Binding a shallow helical surface on a monooxygenase

A surface made largely of alanine and proline gives a binder little to grip: its side chains are short, and burying them means accommodating the polar groups alongside. That was the problem on this antibiotic biosynthesis monooxygenase from a Deltaproteobacteria bacterium. One helix presented Ala18, Pro19, Ala22 and Leu23 beside the polar His25 and Gln26, with Asp15 in the preceding loop and the stretch from Pro73 to Leu81 nearby.

Target sequence: MSHITVRARCVVHPDALAPFKALVHQLSALVRAHDHGTLRYDWYFNEDETVCVLIEAYESSEATLAHLGVVAPHLGALFALCDVDFEVYGTPSPDLLAASASLPKRLFAPFELLRG

Starting binder, a 63-residue helical miniprotein: SEEEERFEEAAEALYEVLLELAEREGGSEETADRILEAVVESQSVEEMEEFYEIAKEIVEEER

A model of the two together, with the target as the first chain:
């Protein structure tokens, strides 16, 4: 199976930090409850909490699609709280590319992977 | 209806917490309104109630 890694870089709106933290907790709870193909879903702040980075890992494009279905209803709220960039690493399937077509993202194909 | 009342109560409760958070962070009623609008457009009443509980806990931890 081809793992998918996603990096979401969120520049938090200066007046929205506490609601952003609340949304992050809500998203993480959804992933814990409903998303069984997720290998990693970890949020990290820089020192002054102006930028939050989410590191995501999924066991396949299908698991990534399932995750997107769970969190998609909340992306509008996320976009109201921060400016977000997405980077996708791996070989996303055509179905995943189609489902995520409206999300601004940069794609990075495998070159040298420790585990193949 | 009962569902409409639940939604309005959840939105009002959430707004008050959002306003308090915005004021702490140098924002305004416009900030709280913008965030509430985004949540209302994207979440169910159950999700809004959950968001409220999480946001309220953050308010209480930082008082």
């Amino acid at each position: 199976m081809s793992h998918i890694t996603v990096r979401a870089r969120c520049v938090v709106h200066p007046d929205a930090l506490a609601p952003f933290k609340a949304l992050v907790h809500q998203l993480s709870a959804l992933v814990r409850a409903h998303d069984h193909g997720t290998l990693r879903y970890d949020w990290y702040f820089n020192e002054d909490e102006t930028v939050c980075v989410l590191i995501e890992a999924y066991e396949s494009s299908e698991a990534t699609l399932a995750h997107l279905g769970v969190v998609a209803p909340h992306l509008g709220a996320l976009f109201a709280l921060c400016d977000v960039d997405f980077e996708v690493y791996g070989t996303p399937s055509p179905d995943l590319l189609a489902a995520s077509a409206s999300l601004p993202k940069r794609l990075f194909a495998p070159f040298e992977l420790l585990r193949g | 209806s009962e569902e409409e009342e639940r939604f309005e109560e959840a939105a009002e409760a959430l707004y008050e917490v959002l306003l308090e958070l915005a004021e702490r962070e140098g924002g305004s009623e416009e900030t709280a309104d913008r965030i509430l609008e985004a949540v209302v457009e994207s979440q169910s009443v159950e999700e809004m109630e959950e968001f409220y509980e999480i946001a309220k806990e953050i308010v209480e931890e930082e008082r």

All structures and binding changes here were computed by a model, and none was measured. Each step mutated the template, meaning the best design up to that point.

The first step, Leu21Met with Glu57Ala, was predicted to stabilize the complex greatly, and both mutations entered the template. In the binder's first helix, Met21 lay against target Ala18 and Pro19 just as leucine had, while position 57 in the third helix made no lasting contact either way. Flexible methionine may fit that surface better, or alanine may favor the helix, but the contacts did not explain the gain.

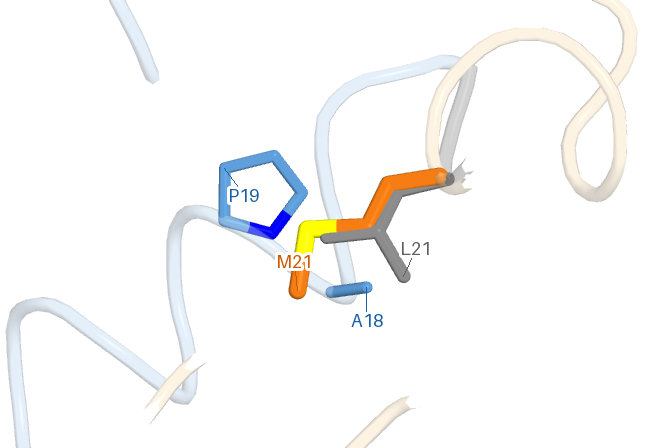
Leu21Met beside target Ala18 and Pro19, with the old side chain in gray, the new in orange and target residues in blue. Here and below, any dashes link polar atoms that lie close in one sampled model; the discussion ignores those that don't recur across predictions.

Thr31Lys with Glu47Ser was predicted to destabilize the complex severely, and the binder could not be placed reliably. Thr31, in the second helix, had hydrogen-bonded to target Asp15, and Glu47, in the third, had bonded through its backbone to target Gln26. Lysine complements aspartate in charge, but may be too long to replace a close threonine contact.

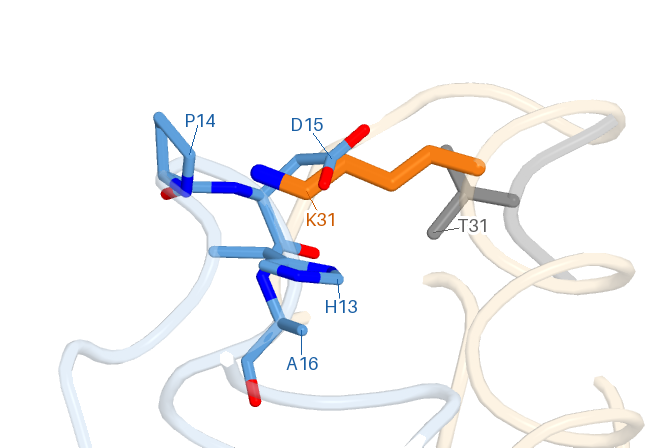
Thr31Lys laid onto the earlier pose, near target His13 to Ala16.

Glu25Asp with Ile54Ala came next, with a large predicted loss of stability. The shorter Asp25 kept a hydrogen bond to the backbone of target Ala18 but lost the one to Leu17. Ile54 had spanned target Ala22, His25 and Gln26, whereas alanine reached only Ala22. Either shortening could have been responsible, and a new bond from binder Ser42 to the backbone of target Pro73 did not compensate.

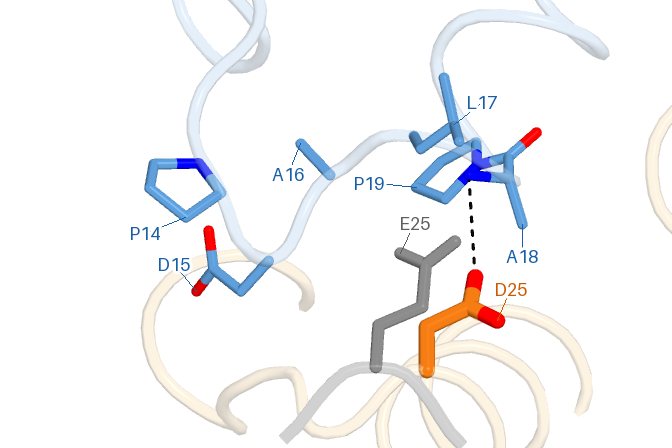
Glu25Asp beside target Pro14 to Pro19.

Ser42Thr with Ile58Phe was also predicted to be strongly destabilizing. Thr42, at the end of the second helix, gained packing and a hydrogen bond with target Pro73, and Phe58 met target Lys21 and Ala22 as isoleucine had. Binder Leu18, however, lost target Pro19, so the added bulk may have shifted the binder.

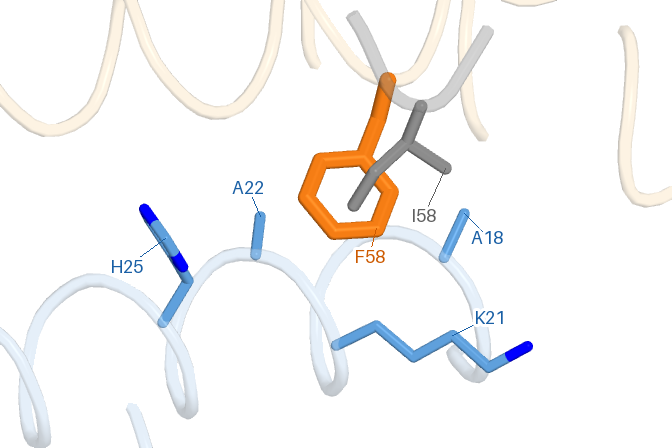
Ile58Phe near target Ala18, Lys21, Ala22 and His25.

With Glu47Arg and Glu50Arg, predicted stability fell steeply and no dependable pose emerged. Glu47 had made its backbone bond to target Gln26, while Glu50 only grazed Gln26 and Ala29. Reversing two charges a turn apart may have disturbed the third helix or its approach to the target.

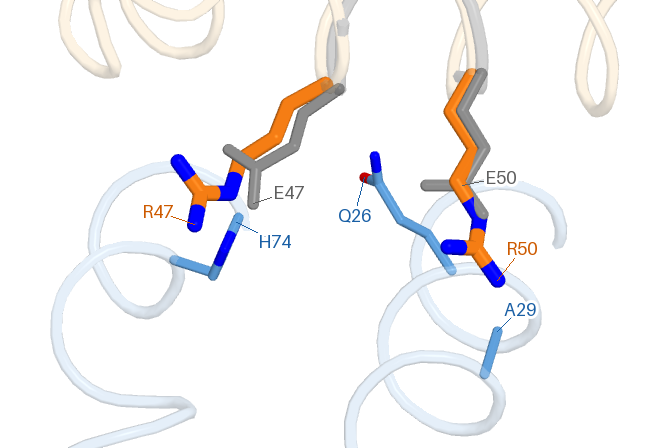
Glu47Arg and Glu50Arg laid onto the earlier pose, near target Gln26, Ala29 and His74.

Ile58Glu alone was predicted to destabilize the complex greatly. Glutamate found a hydrogen bond to target His25 but gave up the packing on Lys21 and Ala22, and binder Leu18 again lost target Pro19. An exposed polar bond was probably a poor exchange for hydrophobic cover.

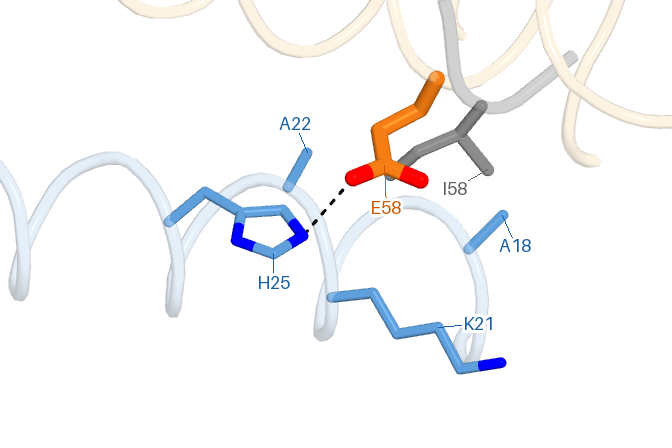
Ile58Glu near target Ala18, Lys21, Ala22 and His25.

Arg34Glu with Ile58Val brought a large predicted destabilization and left the binding mode uncertain. Arg34, in the second helix, had donated a hydrogen bond to the backbone of target Ala80. Glutamate cannot do that, and might also be repelled by target Asp15, while valine offers less surface to target Lys21 and Ala22.

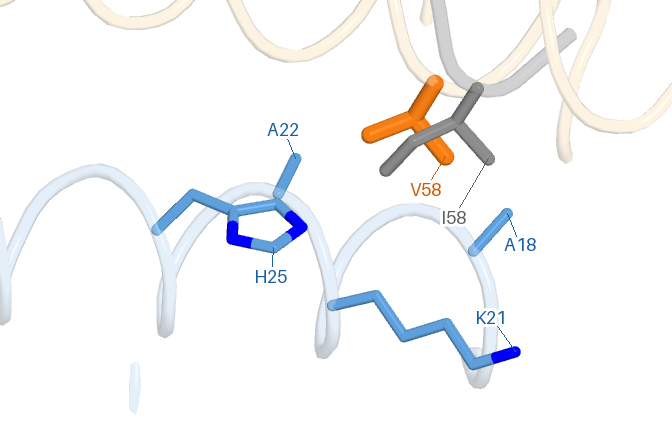
Ile58Val near target Ala18, Lys21, Ala22 and His25.

Leu18Val with Arg34Met was likewise predicted to destabilize the complex badly, with no trustworthy pose. Leu18, in the first helix, had rested on target Pro19, which the shorter valine might not reach. Methionine kept much of arginine's length but had no donor for target Ala80.

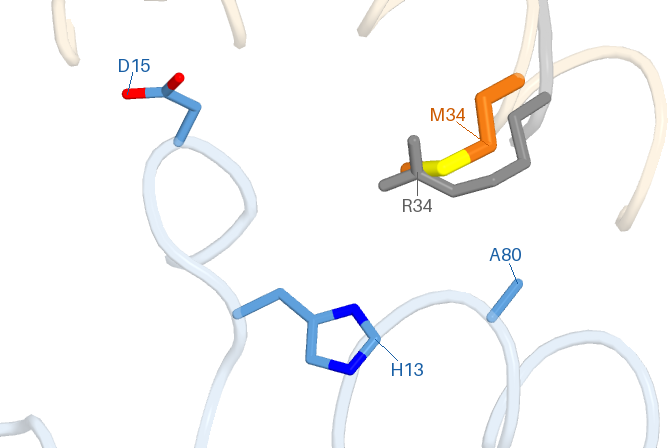
Arg34Met near target His13, Asp15 and Ala80.

For Arg34Gln on its own, the prediction was a much less stable complex. Glutamine lost the bond to target Ala80 and held no other persistent contact, although binder Glu25 and Gln43 gained hydrogen bonds elsewhere. Since a neutral donor did not suffice, arginine's reach, its charge near target Asp15, or both seemed to matter.

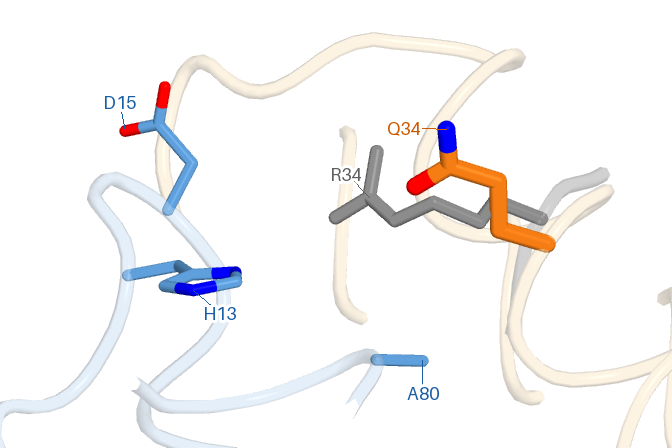
Arg34Gln near target His13, Asp15 and Ala80.

Glu25Lys left predicted stability essentially unchanged and was not kept. Lysine gave up the hydrogen bonds to the backbone of target Leu17 and Ala18 and simply lay against Ala18. The binder also lost packing on target Pro19 and Asp15 while gaining it on Pro73 and Gly76. Glutamate's bonds thus appeared dispensable, or at least replaceable by contacts elsewhere.

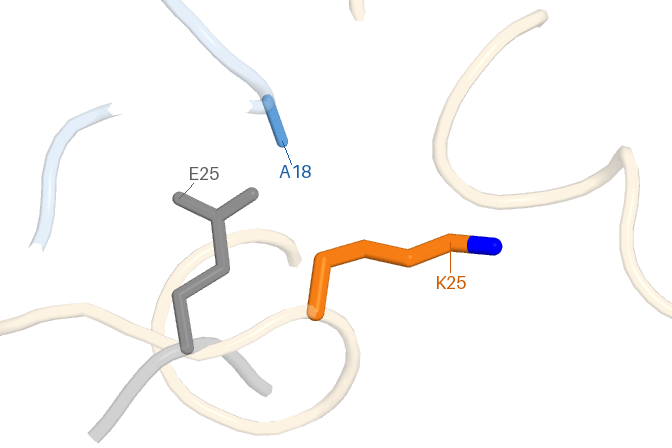
Glu25Lys beside target Ala18, with the old binder laid onto the new pose.

Glu25Asn with Ile58Leu was predicted to destabilize the complex heavily, and the binder found no well-defined position. Asparagine shortened the side chain that had reached target Leu17 and Ala18, and leucine moved the branch point of the one on target Lys21 and Ala22. Given the tolerance for Lys25, the shape of residue 58 was a plausible cause, though it was not isolated.

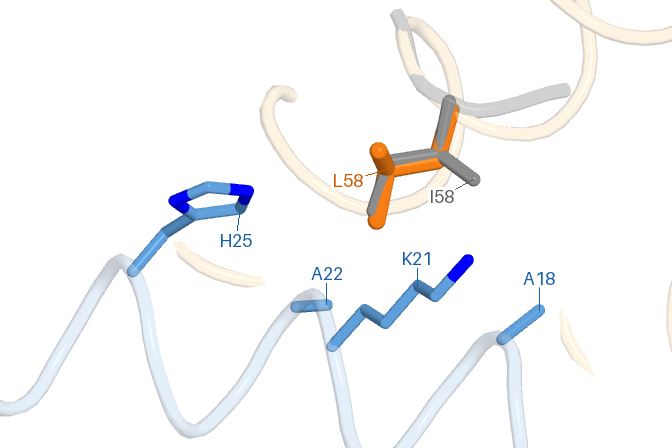
Ile58Leu near target Ala18, Lys21, Ala22 and His25.

Gln43Met was predicted to stabilize the complex and joined the template. In the loop between the second and third helices, glutamine had hydrogen-bonded to target Gln26 and leaned on His74. Methionine kept only the His74 contact, while binder Ser42 gained a bond to the backbone of target Pro73 and Glu47 settled against that proline. A similarly long nonpolar side chain probably costs less to bury here.

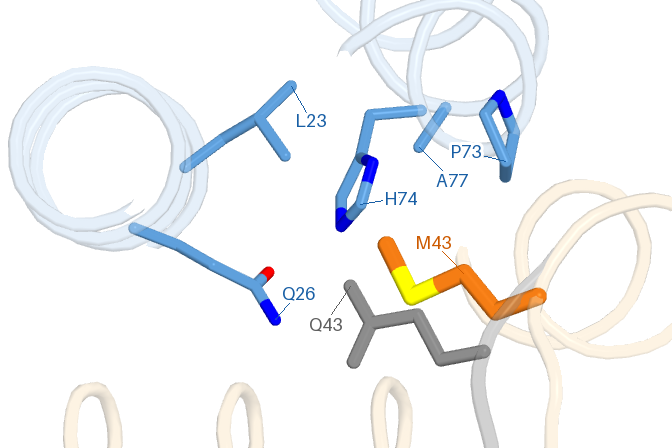
Gln43Met among target Leu23, Gln26, Pro73, His74 and Ala77.

Phe51Trp with Ile58Met produced a large drop in predicted stability. At the center of the third helix, tryptophan kept phenylalanine's contacts with target Ala22, Leu23 and Gln26 and added Pro19 and Leu81, while Met58 stayed on target Lys21 and Ala22. Binder Glu50 lost the hydrogen bond it had by then formed to target Gln26. The larger ring may have crowded the interface, or methionine may have fitted less well.

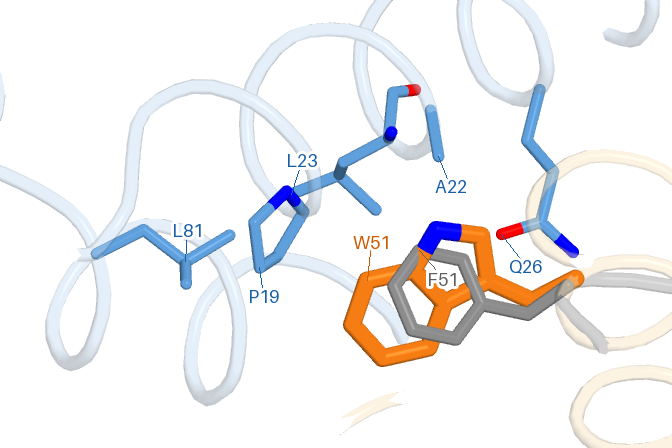
Phe51Trp among target Pro19, Ala22, Leu23, Gln26 and Leu81.

Thr31Lys with Glu50Leu was predicted to destabilize the complex markedly. Lys31 left target Asp15 and bonded to His13 instead, Leu50 touched target Gln26 without glutamate's hydrogen bond, and binder Arg34 lost target Ala80. Polar anchoring had been disturbed at both ends of the site, so neither mutation could be singled out.

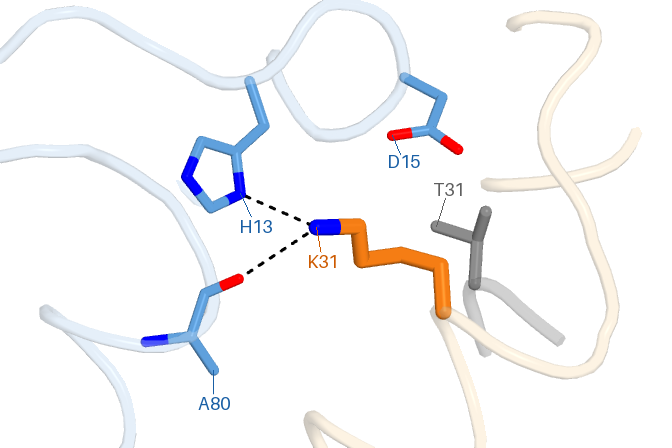
Thr31Lys near target His13, Asp15 and Ala80.

Glu25Leu with Glu47Lys gave a far less stable predicted complex with no reliable placement. Leucine could not make Glu25's bonds to the target backbone, and lysine reversed the charge of a residue lying against target Pro73 and His74. Every variant at position 47 had now lost its pose, which cast suspicion there, though each carried a second mutation.

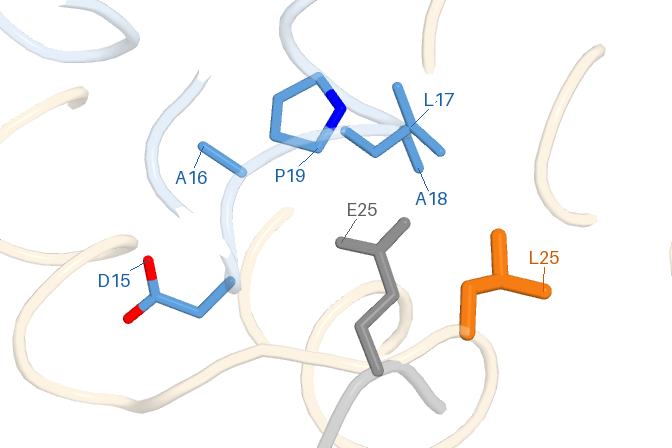
Glu25Leu beside target Asp15 to Pro19.

Ala22Val with Glu25Ala was predicted to stabilize the complex, and both were carried forward. Binder residue 22, previously without a lasting contact, now just brushed target Asp15. Ala25 still touched Asp15 but gave up Leu17 and Ala18. Removing a carboxylate from beside the aspartate may have helped, but Lys25 had removed it without a gain, so small size or the added valine may also have counted.

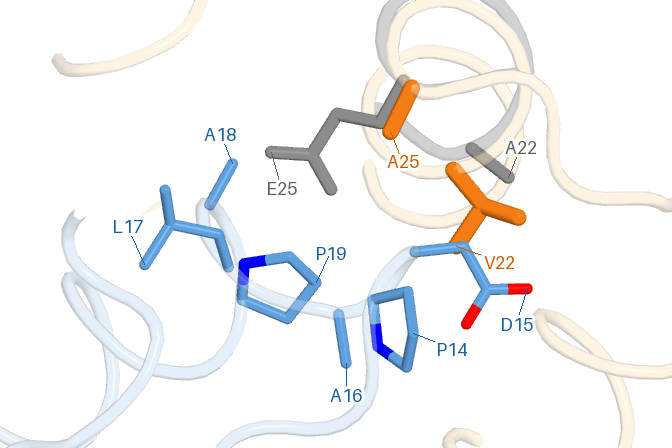
Glu25Ala and Ala22Val beside target Pro14 to Pro19.

Met43Ala was predicted to destabilize the complex greatly. Alanine lost the contact with target His74, and new packing of binder Ser42 on target Pro73 did not make up for it. Being nonpolar was apparently not enough, and the side chain also needed length.

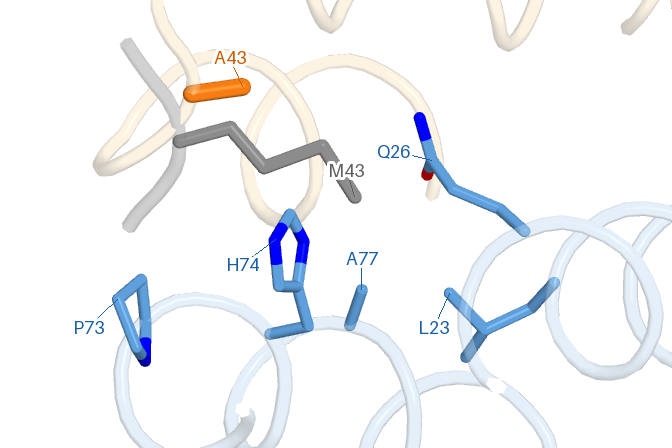
Met43Ala among target Leu23, Gln26, Pro73, His74 and Ala77.

The best design therefore carried Leu21Met, Ala22Val, Glu25Ala, Gln43Met and Glu57Ala. It had a confidently modelled interface and was predicted to form a far more stable complex than the starting binder.

Final sequence: SEEEERFEEAAEALYEVLLEMVERAGGSEETADRILEAVVESMSVEEMEEFYEIAKAIVEEER

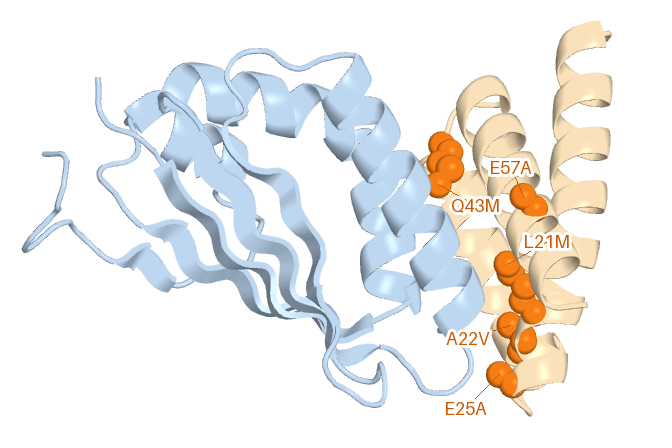
The final complex, with the target in pale blue, the binder in pale orange and side chains that differ from the start as orange spheres.

Overall, the predictions favored hydrophobic cover of the target's small residues: binder Leu18, Met21 and Ile35 around target Pro19, and Phe51, Ile54 and Ile58 along target Lys21 to Gln26. Every design that replaced Ile58 fared much worse, although only glutamate was tested alone. Position 43 favored a long nonpolar side chain against target His74, while position 25 could do without its hydrogen bonds and did best as alanine paired with Val22.

Around that core, the predictions favored keeping binder Thr31 on target Asp15, and Glu47 and Glu50 at target Gln26, on the evidence of paired mutations. They also favored arginine at position 34, although its bond to target Ala80 was not a steady feature of the final model. They argued against trimming the packing side chains, putting a carboxylate at 58, making 47 or 50 positive, and adding bulk merely to touch more of the target.